Client: The target is an archaeal intracellular proteinase inhibitor BsuPI domain-containing protein.

Target sequence: MSLEATLDASVDGAVEFEFRVRNTGDGPVELQFRSGKVADIAVLDDGEEVWRWSAGRMFTQALQSRTLAPGESVSHQFTWDDPQSGTYTARGTLEADKDAQATTTVTV

Starting minibinder: SELRKVLELFFKNLAEADPYAGELIAKAKTASKEDKYKLYLEIFTVMGLPAAIEELKMIVKKYGLSDKALKEVEKFKSVEEIVNAAVEIFHNN

Computed backbone of the complex, before any changes:
């Protein structure tokens, strides 16, 4: 069982993130989520979190499951409005019972 | 009304954050009055009354709405009351 994640960022006034998780294994992977929060993005400045997409947001407490077939991907998009200029590390995290995360460098 | 604005922002913010709720909110836009009630009831039920009230109050404060709007939100005693208000406001639009 193998989950691989990627995180891409593009800057056009705001920062647009795309976080993708792919089942690179040869069998199905079942993902279980404890709430409506399926993924998240954190932005770090020299290791210090300066922004988090989920901060101040609400989520349902709906329990969910998703099965990824071999080779199947799922993606999620996030926006960071009004970012301060600088160079940051962004980290995307799958909020499931199985781990997947990715980082990228963002220059604003 | 200010209550309409509070509920519009509630649904907008939730749909942006929560794919489960977002799907229900999208279905509710074109649903009959009866189906709209069922969809909103599911959303507020899985959200829970205390969390829903806290978010509605936070929206009133964040967007600088009046103390009257805050009192309207604080009057809700059940998720069903919130759902009834939402259905009445959005069914005619």
């Amino acid at each position: 069982m193998s989950l691989e994640a990627t995180l891409d960022a593009s800057v056009d006034g705001a920062v647009e993130f795309e976080f993708r998780v792919r089942n690179t294994g040869d069998g199905p992977v079942e993902l279980q989520f404890r709430s409506g929060k399926v993924a998240d993005i954190a932005v770090l400045d020299d290791g210090e979190e300066v922004w988090r997409w989920s901060a101040g947001r609400m989520f349902t407490q709906a329990l969910q499951s998703r099965t990824l077939a071999p080779g199947e991907s799922v993606s999620h998009q996030f926006t960071w409005d009004d970012p301060q200029s600088g160079t940051y590390t962004a980290r995307g995290t799958l909020e499931a019972d199985k781990d997947a995360q990715a980082t990228t460098t963002v220059t604003v | 009304s200010e209550l309409r604005k509070v509920l519009e922002l509630f649904f907008k913010n939730l749909a942006e954050a929560d794919p489960y709720a977002g799907e229900l909110i999208a279905k509710a836009k074109t649903a009959s009055k009866e189906d709209k009630y069922k969809l909103y009831l599911e959303i507020f039920t899985v959200m829970g009354l205390p969390a829903a009230i806290e978010e509605l109050k936070m929206i009133v404060k964040k967007y600088g709405l009046s103390d009257k709007a805050l009192k309207e939100v604080e009057k809700f005693k059940s998720v069903e009351e919130i759902v009834n208000a939402a259905v009445e406001i959005f069914h005619n639009n």

Consultant: All structures and binding outcomes here are computed predictions, and none has been measured.

Client: The binder's Ala21, in helix 2, just brushes target Thr60. Is the effect of Ala21Ser on affinity positive, negative, or null?

Consultant: Negative, by prediction. No reliable binding pose emerges. The added hydroxyl may be poorly accommodated at this spot.

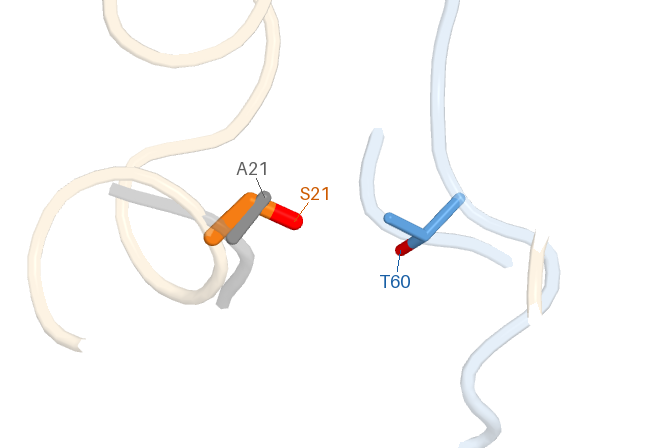
Ala21Ser is overlaid on the earlier pose near target Thr60, with the old side chain gray, the new one orange and target residues blue. Dashes in these pictures mark polar contacts in a single prediction; the text goes by what most predictions agree on, which may be fewer bonds.

Client: Met47, in binder helix 3, rests against target Met58. Met47Glu: good idea or bad idea for binding?

Consultant: Bad idea; predicted binding drops. The docking becomes uncertain, perhaps because a charged carboxylate makes a poor partner for a greasy methionine.

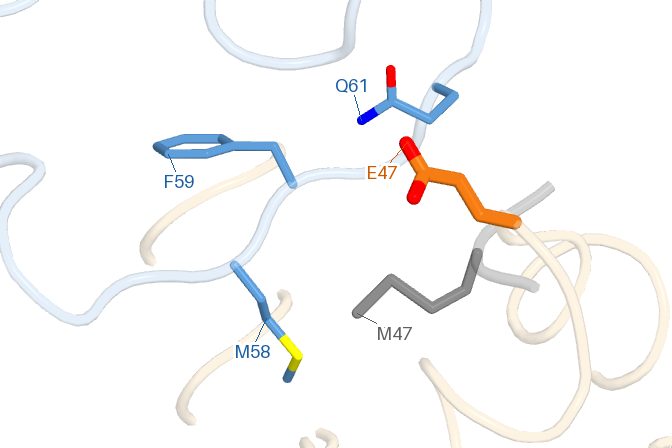
Met47Glu is overlaid on the earlier pose beside target Met58, Phe59 and Gln61.

Client: Pro19, in binder helix 2, contacts target Val38. True or false: compared with the running best, Pro19Ser changes binding very little.

Consultant: False; modelled binding deteriorates, with no dependable pose. Proline's ring probably offers valine a nonpolar surface while stiffening the start of the helix, and serine would do neither.

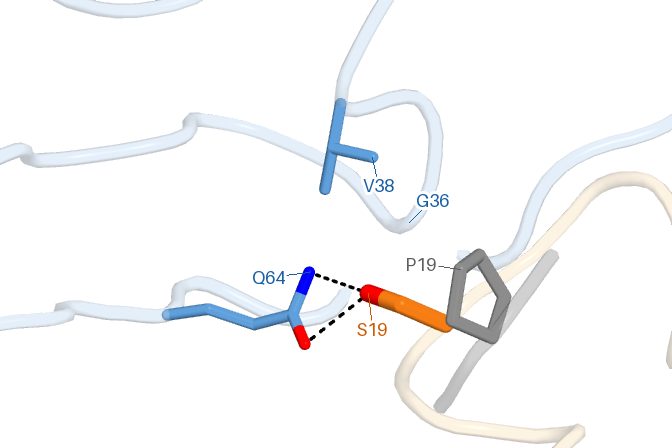
Pro19Ser is shown with target Gly36, Val38 and Gln64.

Client: Binder Asn13, in helix 1, grazes target Arg57, and Glu55, in helix 4, lies against target Met58. In which direction does Asn13Glu + Glu55Asn push binding?

Consultant: Sharply upward in the prediction, making this the running best. Asn55 keeps the contact with target Met58, which Glu13 skims. The binder's own Met58 now packs there too, while its Met47 no longer does, and binder Leu14 gains target Phe59. Removing a charge beside the target methionine may help, but neither mutation can be credited alone.

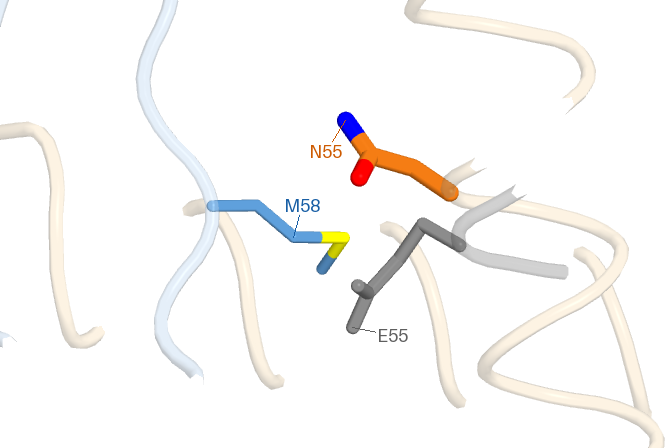
Glu55Asn is shown with target Met58.

Client: Asn55Tyr replaces that new neighbor of target Met58. Is the effect positive, negative, or null?

Consultant: Strongly negative for predicted affinity. Tyr55 still meets the methionine, but binder Tyr20 loses target Gln64. The bulky ring may shift how the binder sits.

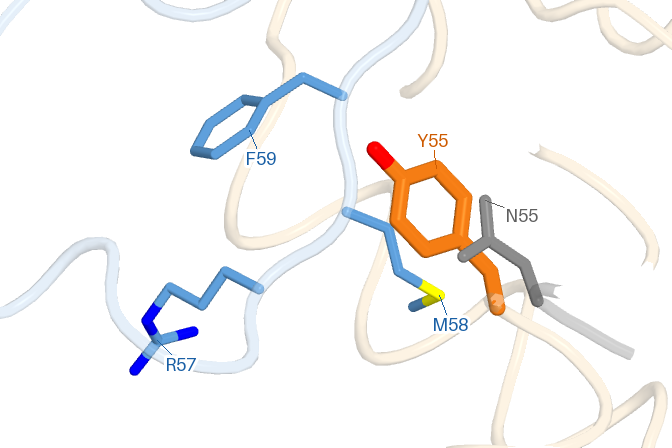
Asn55Tyr appears beside target Arg57, Met58 and Phe59.

Client: Ile43, in binder helix 3, has only a glancing contact with target Thr60. Ile43Val: good idea or bad?

Consultant: Good idea; expected affinity rises, and the mutation is carried forward. Val43 still hardly reaches Thr60, but binder Met47 now packs against that threonine. Trimming a methyl group may give neighboring side chains room to settle.

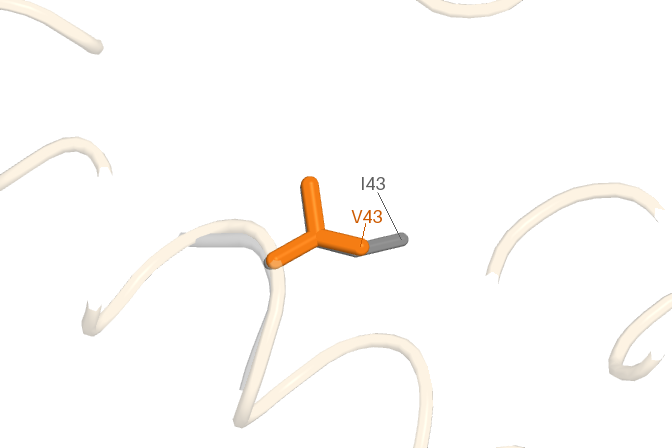
Ile43Val is shown with no target residue close enough to draw.

Client: Binder Glu16, in helix 1, lightly touches target Trp53 and Arg57, as binder Ala21 does target Thr60. True or false: Glu16Ile + Ala21His changes binding very little.

Consultant: False; computed binding deteriorates severely, leaving no trustworthy pose. Given the earlier serine result, position 21 may have room only for alanine, though losing a glutamate near an arginine could also matter.

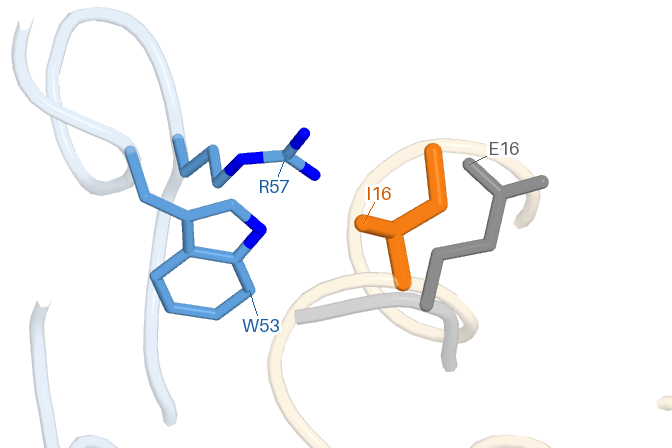
Glu16Ile appears with target Trp53 and Arg57.

Client: Leu14, in binder helix 1, lies across target Met58, Phe59 and Thr60. Which way does Leu14Trp push binding?

Consultant: Far downward, by prediction. The binder cannot be placed with confidence. Tryptophan is hydrophobic too, but probably too large for the space leucine fills.

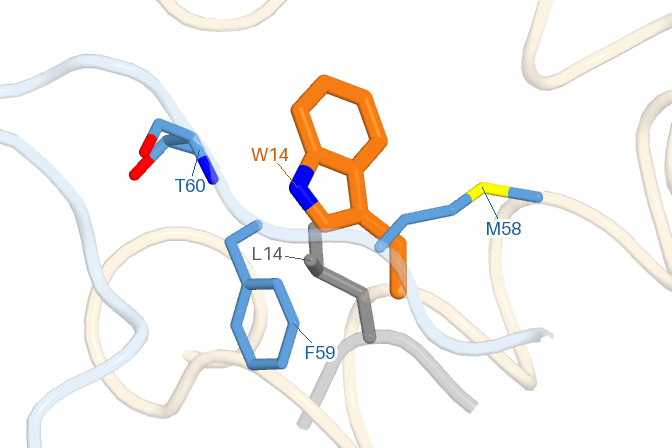
Leu14Trp is shown against target Met58, Phe59 and Thr60.

Client: Tyr20, in binder helix 2, leans on target Ala62 and Gln64. Is the effect of Tyr20Leu positive, negative, or null?

Consultant: Negative, with a large predicted loss and no settled pose. A flat aromatic ring may span that loop alanine and strand glutamine in a way that shorter, branched leucine cannot.

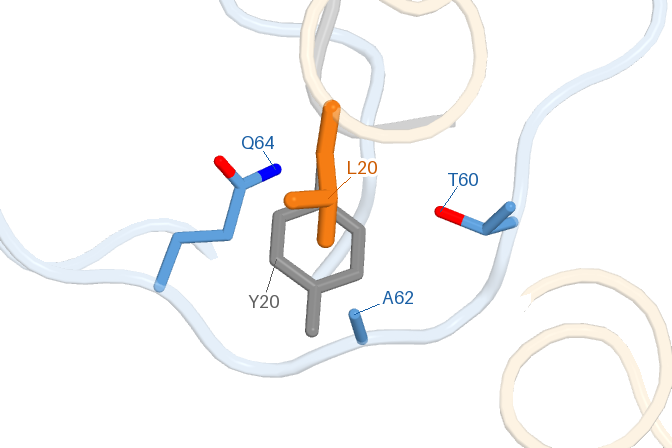
Tyr20Leu appears with target Thr60, Ala62 and Gln64.

Client: Binder Leu14 covers target Met58 through Thr60, and Ala17, a helical turn along, meets target Arg57 and Phe59. Leu14Phe + Ala17Leu: good idea or bad?

Consultant: Bad idea; modelled binding drops steeply, and the docking is unresolved. Two larger side chains may hold helix 1 away from the target loop, though their effects cannot be separated.

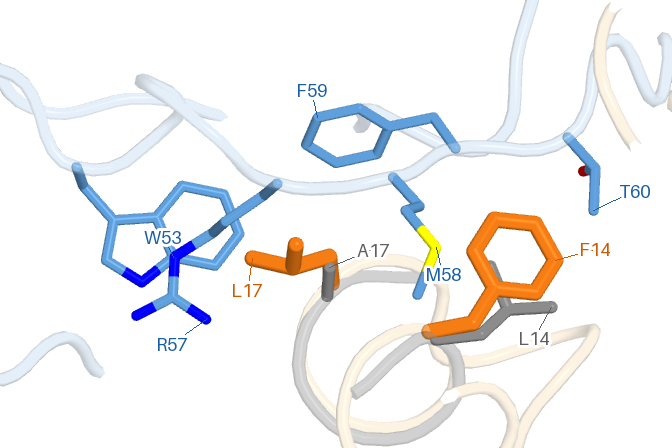
Leu14Phe + Ala17Leu is overlaid on the earlier pose with target Trp53, Arg57, Met58, Phe59 and Thr60.

Client: Ala17Val + Val46His changes that same alanine and binder Val46, in helix 3, which contacts target Thr60 and Ala62 and forms a backbone-to-backbone hydrogen bond with target Gln61. True or false: binding changes very little.

Consultant: False; it is predicted to be far weaker, with no convincing pose. Branched valine could crowd position 17, or the more polar histidine could fit poorly at 46.

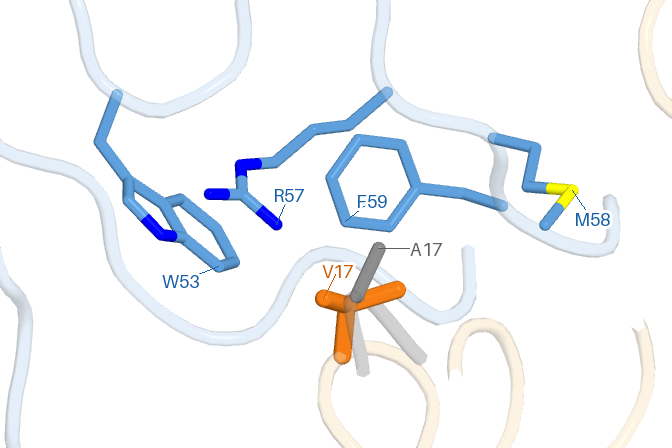
Ala17Val is shown with target Trp53, Arg57, Met58 and Phe59.

Client: The binder's Phe10, in helix 1, and its Met58, in helix 4, both press on the target's Met58. Where does Phe10Ala + Met58Leu send binding?

Consultant: Steeply downward, as computed, and the bound arrangement is uncertain. Shortening both side chains plausibly opens up the hydrophobic cradle around the target methionine, but either could dominate.

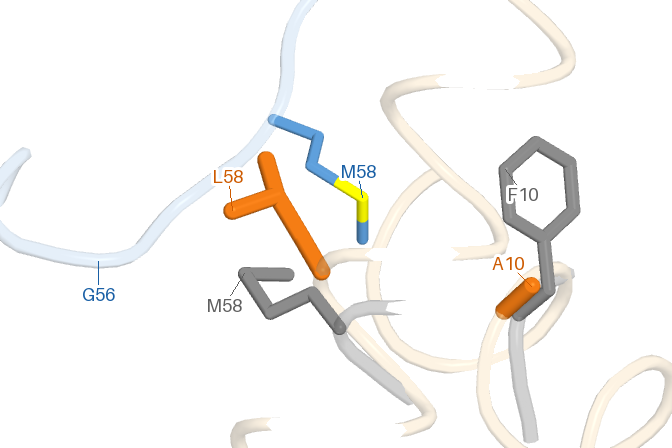
The binder's Phe10Ala + Met58Leu appears with target Gly56 and Met58.

Client: Leu14Val shortens the binder leucine lying on target Met58, Phe59 and Thr60. Is its effect positive, negative, or null?

Consultant: Negative; predicted affinity falls. Of those partners, Val14 keeps only Met58. Valine seems to lack the reach and tryptophan seems too bulky, suggesting a narrow size preference.

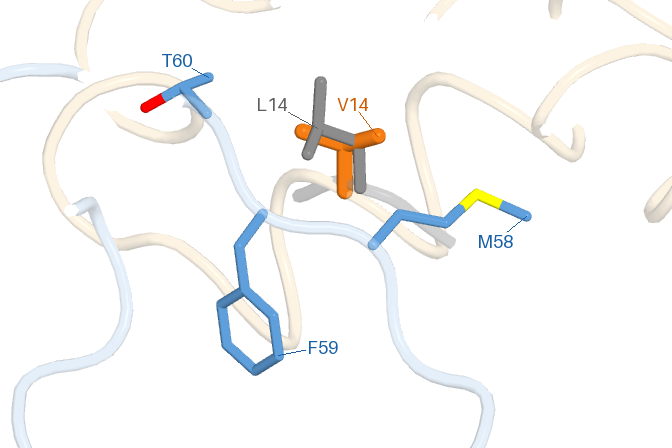
Leu14Val is shown beside target Met58, Phe59 and Thr60.

Client: In the running best, binder Met47 sits against target Thr60. Met47Leu: good idea or bad?

Consultant: Bad idea; expected binding drops a long way, with no reliable pose. Since both glutamate and leucine lose here, methionine's slender, flexible shape may matter along with its nonpolar character.

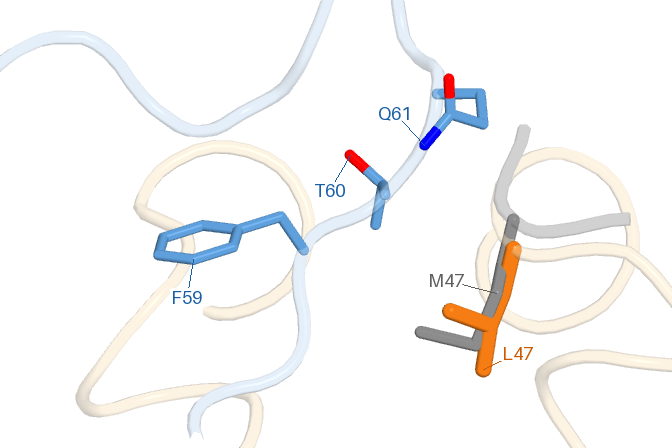
Met47Leu appears with target Phe59, Thr60 and Gln61.

Client: In binder helix 3, Tyr37 has no consistent target contact, while Val46 meets target Thr60, Gln61 and Ala62. True or false: Tyr37Lys + Val46Leu changes binding very little.

Consultant: False; predicted binding improves, and both mutations join the running best. Leu46 keeps valine's packing and backbone hydrogen bond, Lys37 finds no steady partner on the target, and binder Met47 loosens from target Thr60. The contacts don't explain the gain. Leucine may fill the space better, or either residue may favor the helix.

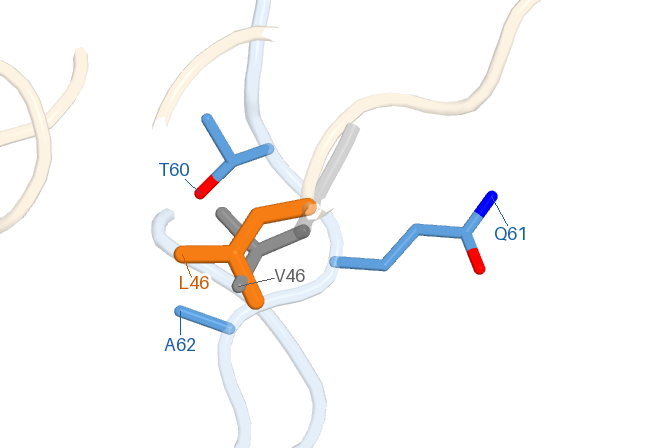
Val46Leu is shown with target Thr60, Gln61 and Ala62.

Client: Binder Glu13 skims target Met58. Asp18, in a binder loop, nestles against target Gly36, Phe59 and Thr60, hydrogen bonding to that threonine's backbone and side chain. In which direction does Glu13Gln + Asp18Gln push binding?

Consultant: Far downward in the prediction, without a credible pose. Longer, neutral glutamine probably cannot reproduce aspartate's hydrogen bonds, although position 13 may contribute.

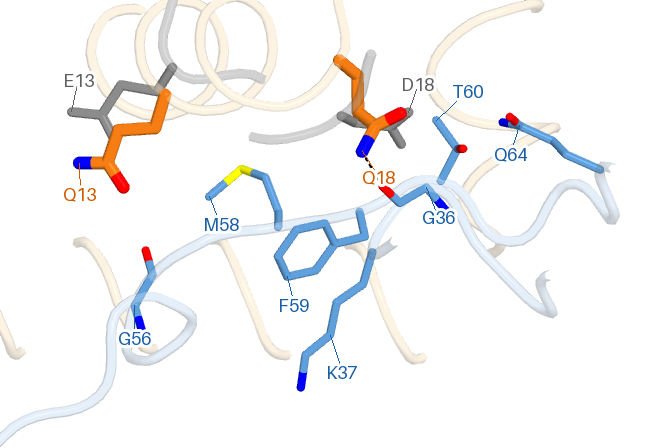
Glu13Gln + Asp18Gln appears with target residues including Gly36, Met58, Phe59 and Thr60.

Client: Asp18Val + Leu46Ser replaces that aspartate and the binder leucine on target Thr60 and Ala62. Is the effect positive, negative, or null?

Consultant: Heavily negative for computed affinity, and the placement is unclear. Valine's side chain cannot hydrogen bond, and serine offers little nonpolar surface, so either could be responsible.

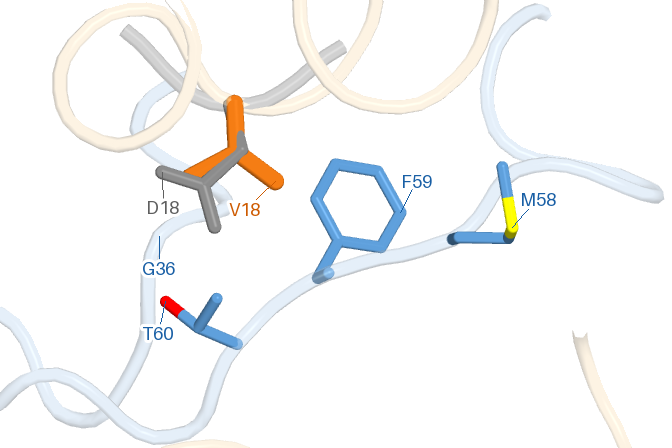
Asp18Val is overlaid on the earlier pose with target Gly36, Met58, Phe59 and Thr60.

Client: Binder Asp18 hydrogen bonds to target Thr60, while binder Met47 now only grazes target Met58 through Gln61. Asp18Lys + Met47Arg: good idea or bad?

Consultant: Bad idea; modelled binding plunges, and no firm pose remains. Lysine cannot accept aspartate's hydrogen bonds, and two long, positive side chains may be hard to bury against this loop.

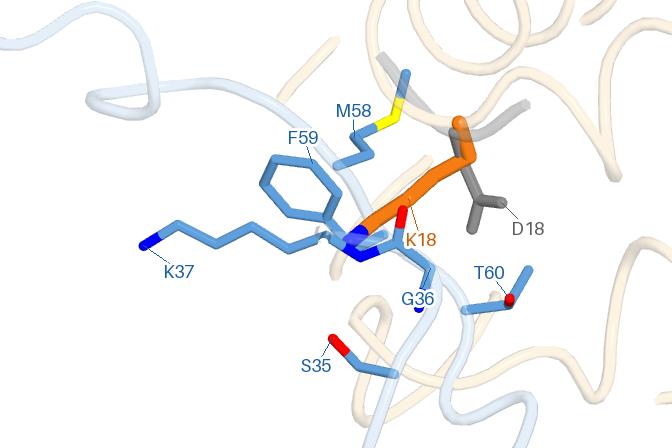
Asp18Lys is overlaid on the earlier pose near target residues including Gly36, Lys37 and Thr60.

Client: Leu14Trp + Met47His changes the binder leucine on target Met58, Phe59 and Thr60, plus that lightly touching binder methionine. True or false: binding changes very little.

Consultant: False; predicted binding deteriorates greatly, with no dependable docking. Leu14Trp gives a large loss alone, so crowding there could suffice, and histidine's share is unknown.

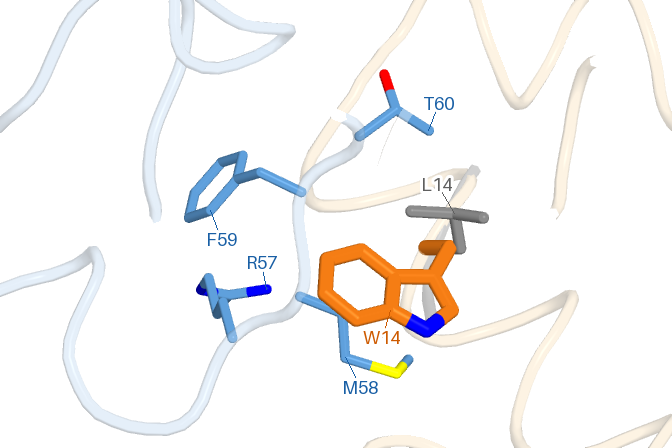
Leu14Trp is overlaid on the earlier pose with target Arg57, Met58, Phe59 and Thr60.

Client: Which design is best overall?

Consultant: The one carrying Asn13Glu + Tyr37Lys + Ile43Val + Val46Leu + Glu55Asn. It is predicted to bind far better than the start, with a confidently modelled interface.

Final sequence: SELRKVLELFFKELAEADPYAGELIAKAKTASKEDKKKLYLEVFTLMGLPAAIENLKMIVKKYGLSDKALKEVEKFKSVEEIVNAAVEIFHNN

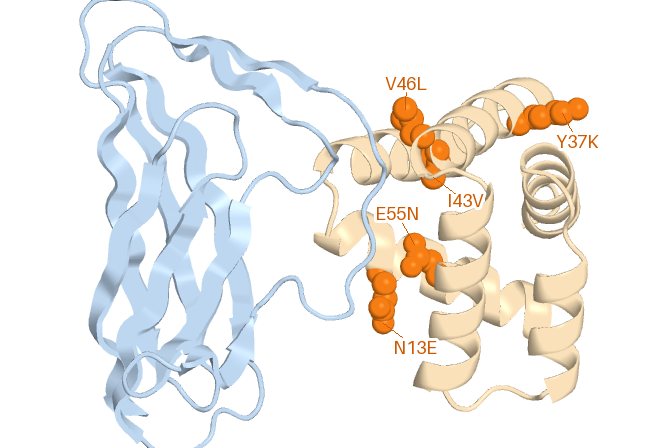
The final complex has the target in pale blue and the binder in pale orange, with side chains that differ from the start as orange spheres.

Client: What does this target want from a binder?

Consultant: The predictions favor a close, mostly nonpolar fit around the target loop from Arg57 to Ala62. The binder's Phe10, Leu14 and Met58 surround target Met58, with small, neutral Asn55 alongside. Binder Leu14 also reaches target Phe59 and Thr60, and little Ala17 fits against target Arg57 and Phe59.

The polar anchors are binder Asp18, a short hydrogen bond acceptor for target Thr60, and the backbone of binder Leu46, paired with that of target Gln61. That leucine's aliphatic side chain covers target Thr60 and Ala62. Binder Pro19 suits target Val38, and aromatic Tyr20 suits target Ala62 and Gln64. At the binder's lighter contacts, the predictions favor Ala21, Val43 and Met47.

They disfavor tryptophan or valine at binder position 14, serine at 19 or 21, leucine at 20, glutamate or leucine at 47, and tyrosine at 55. Enlarging Ala17, replacing Asp18, shrinking Phe10 or making position 46 polar also looks risky, though that evidence comes only from paired mutations.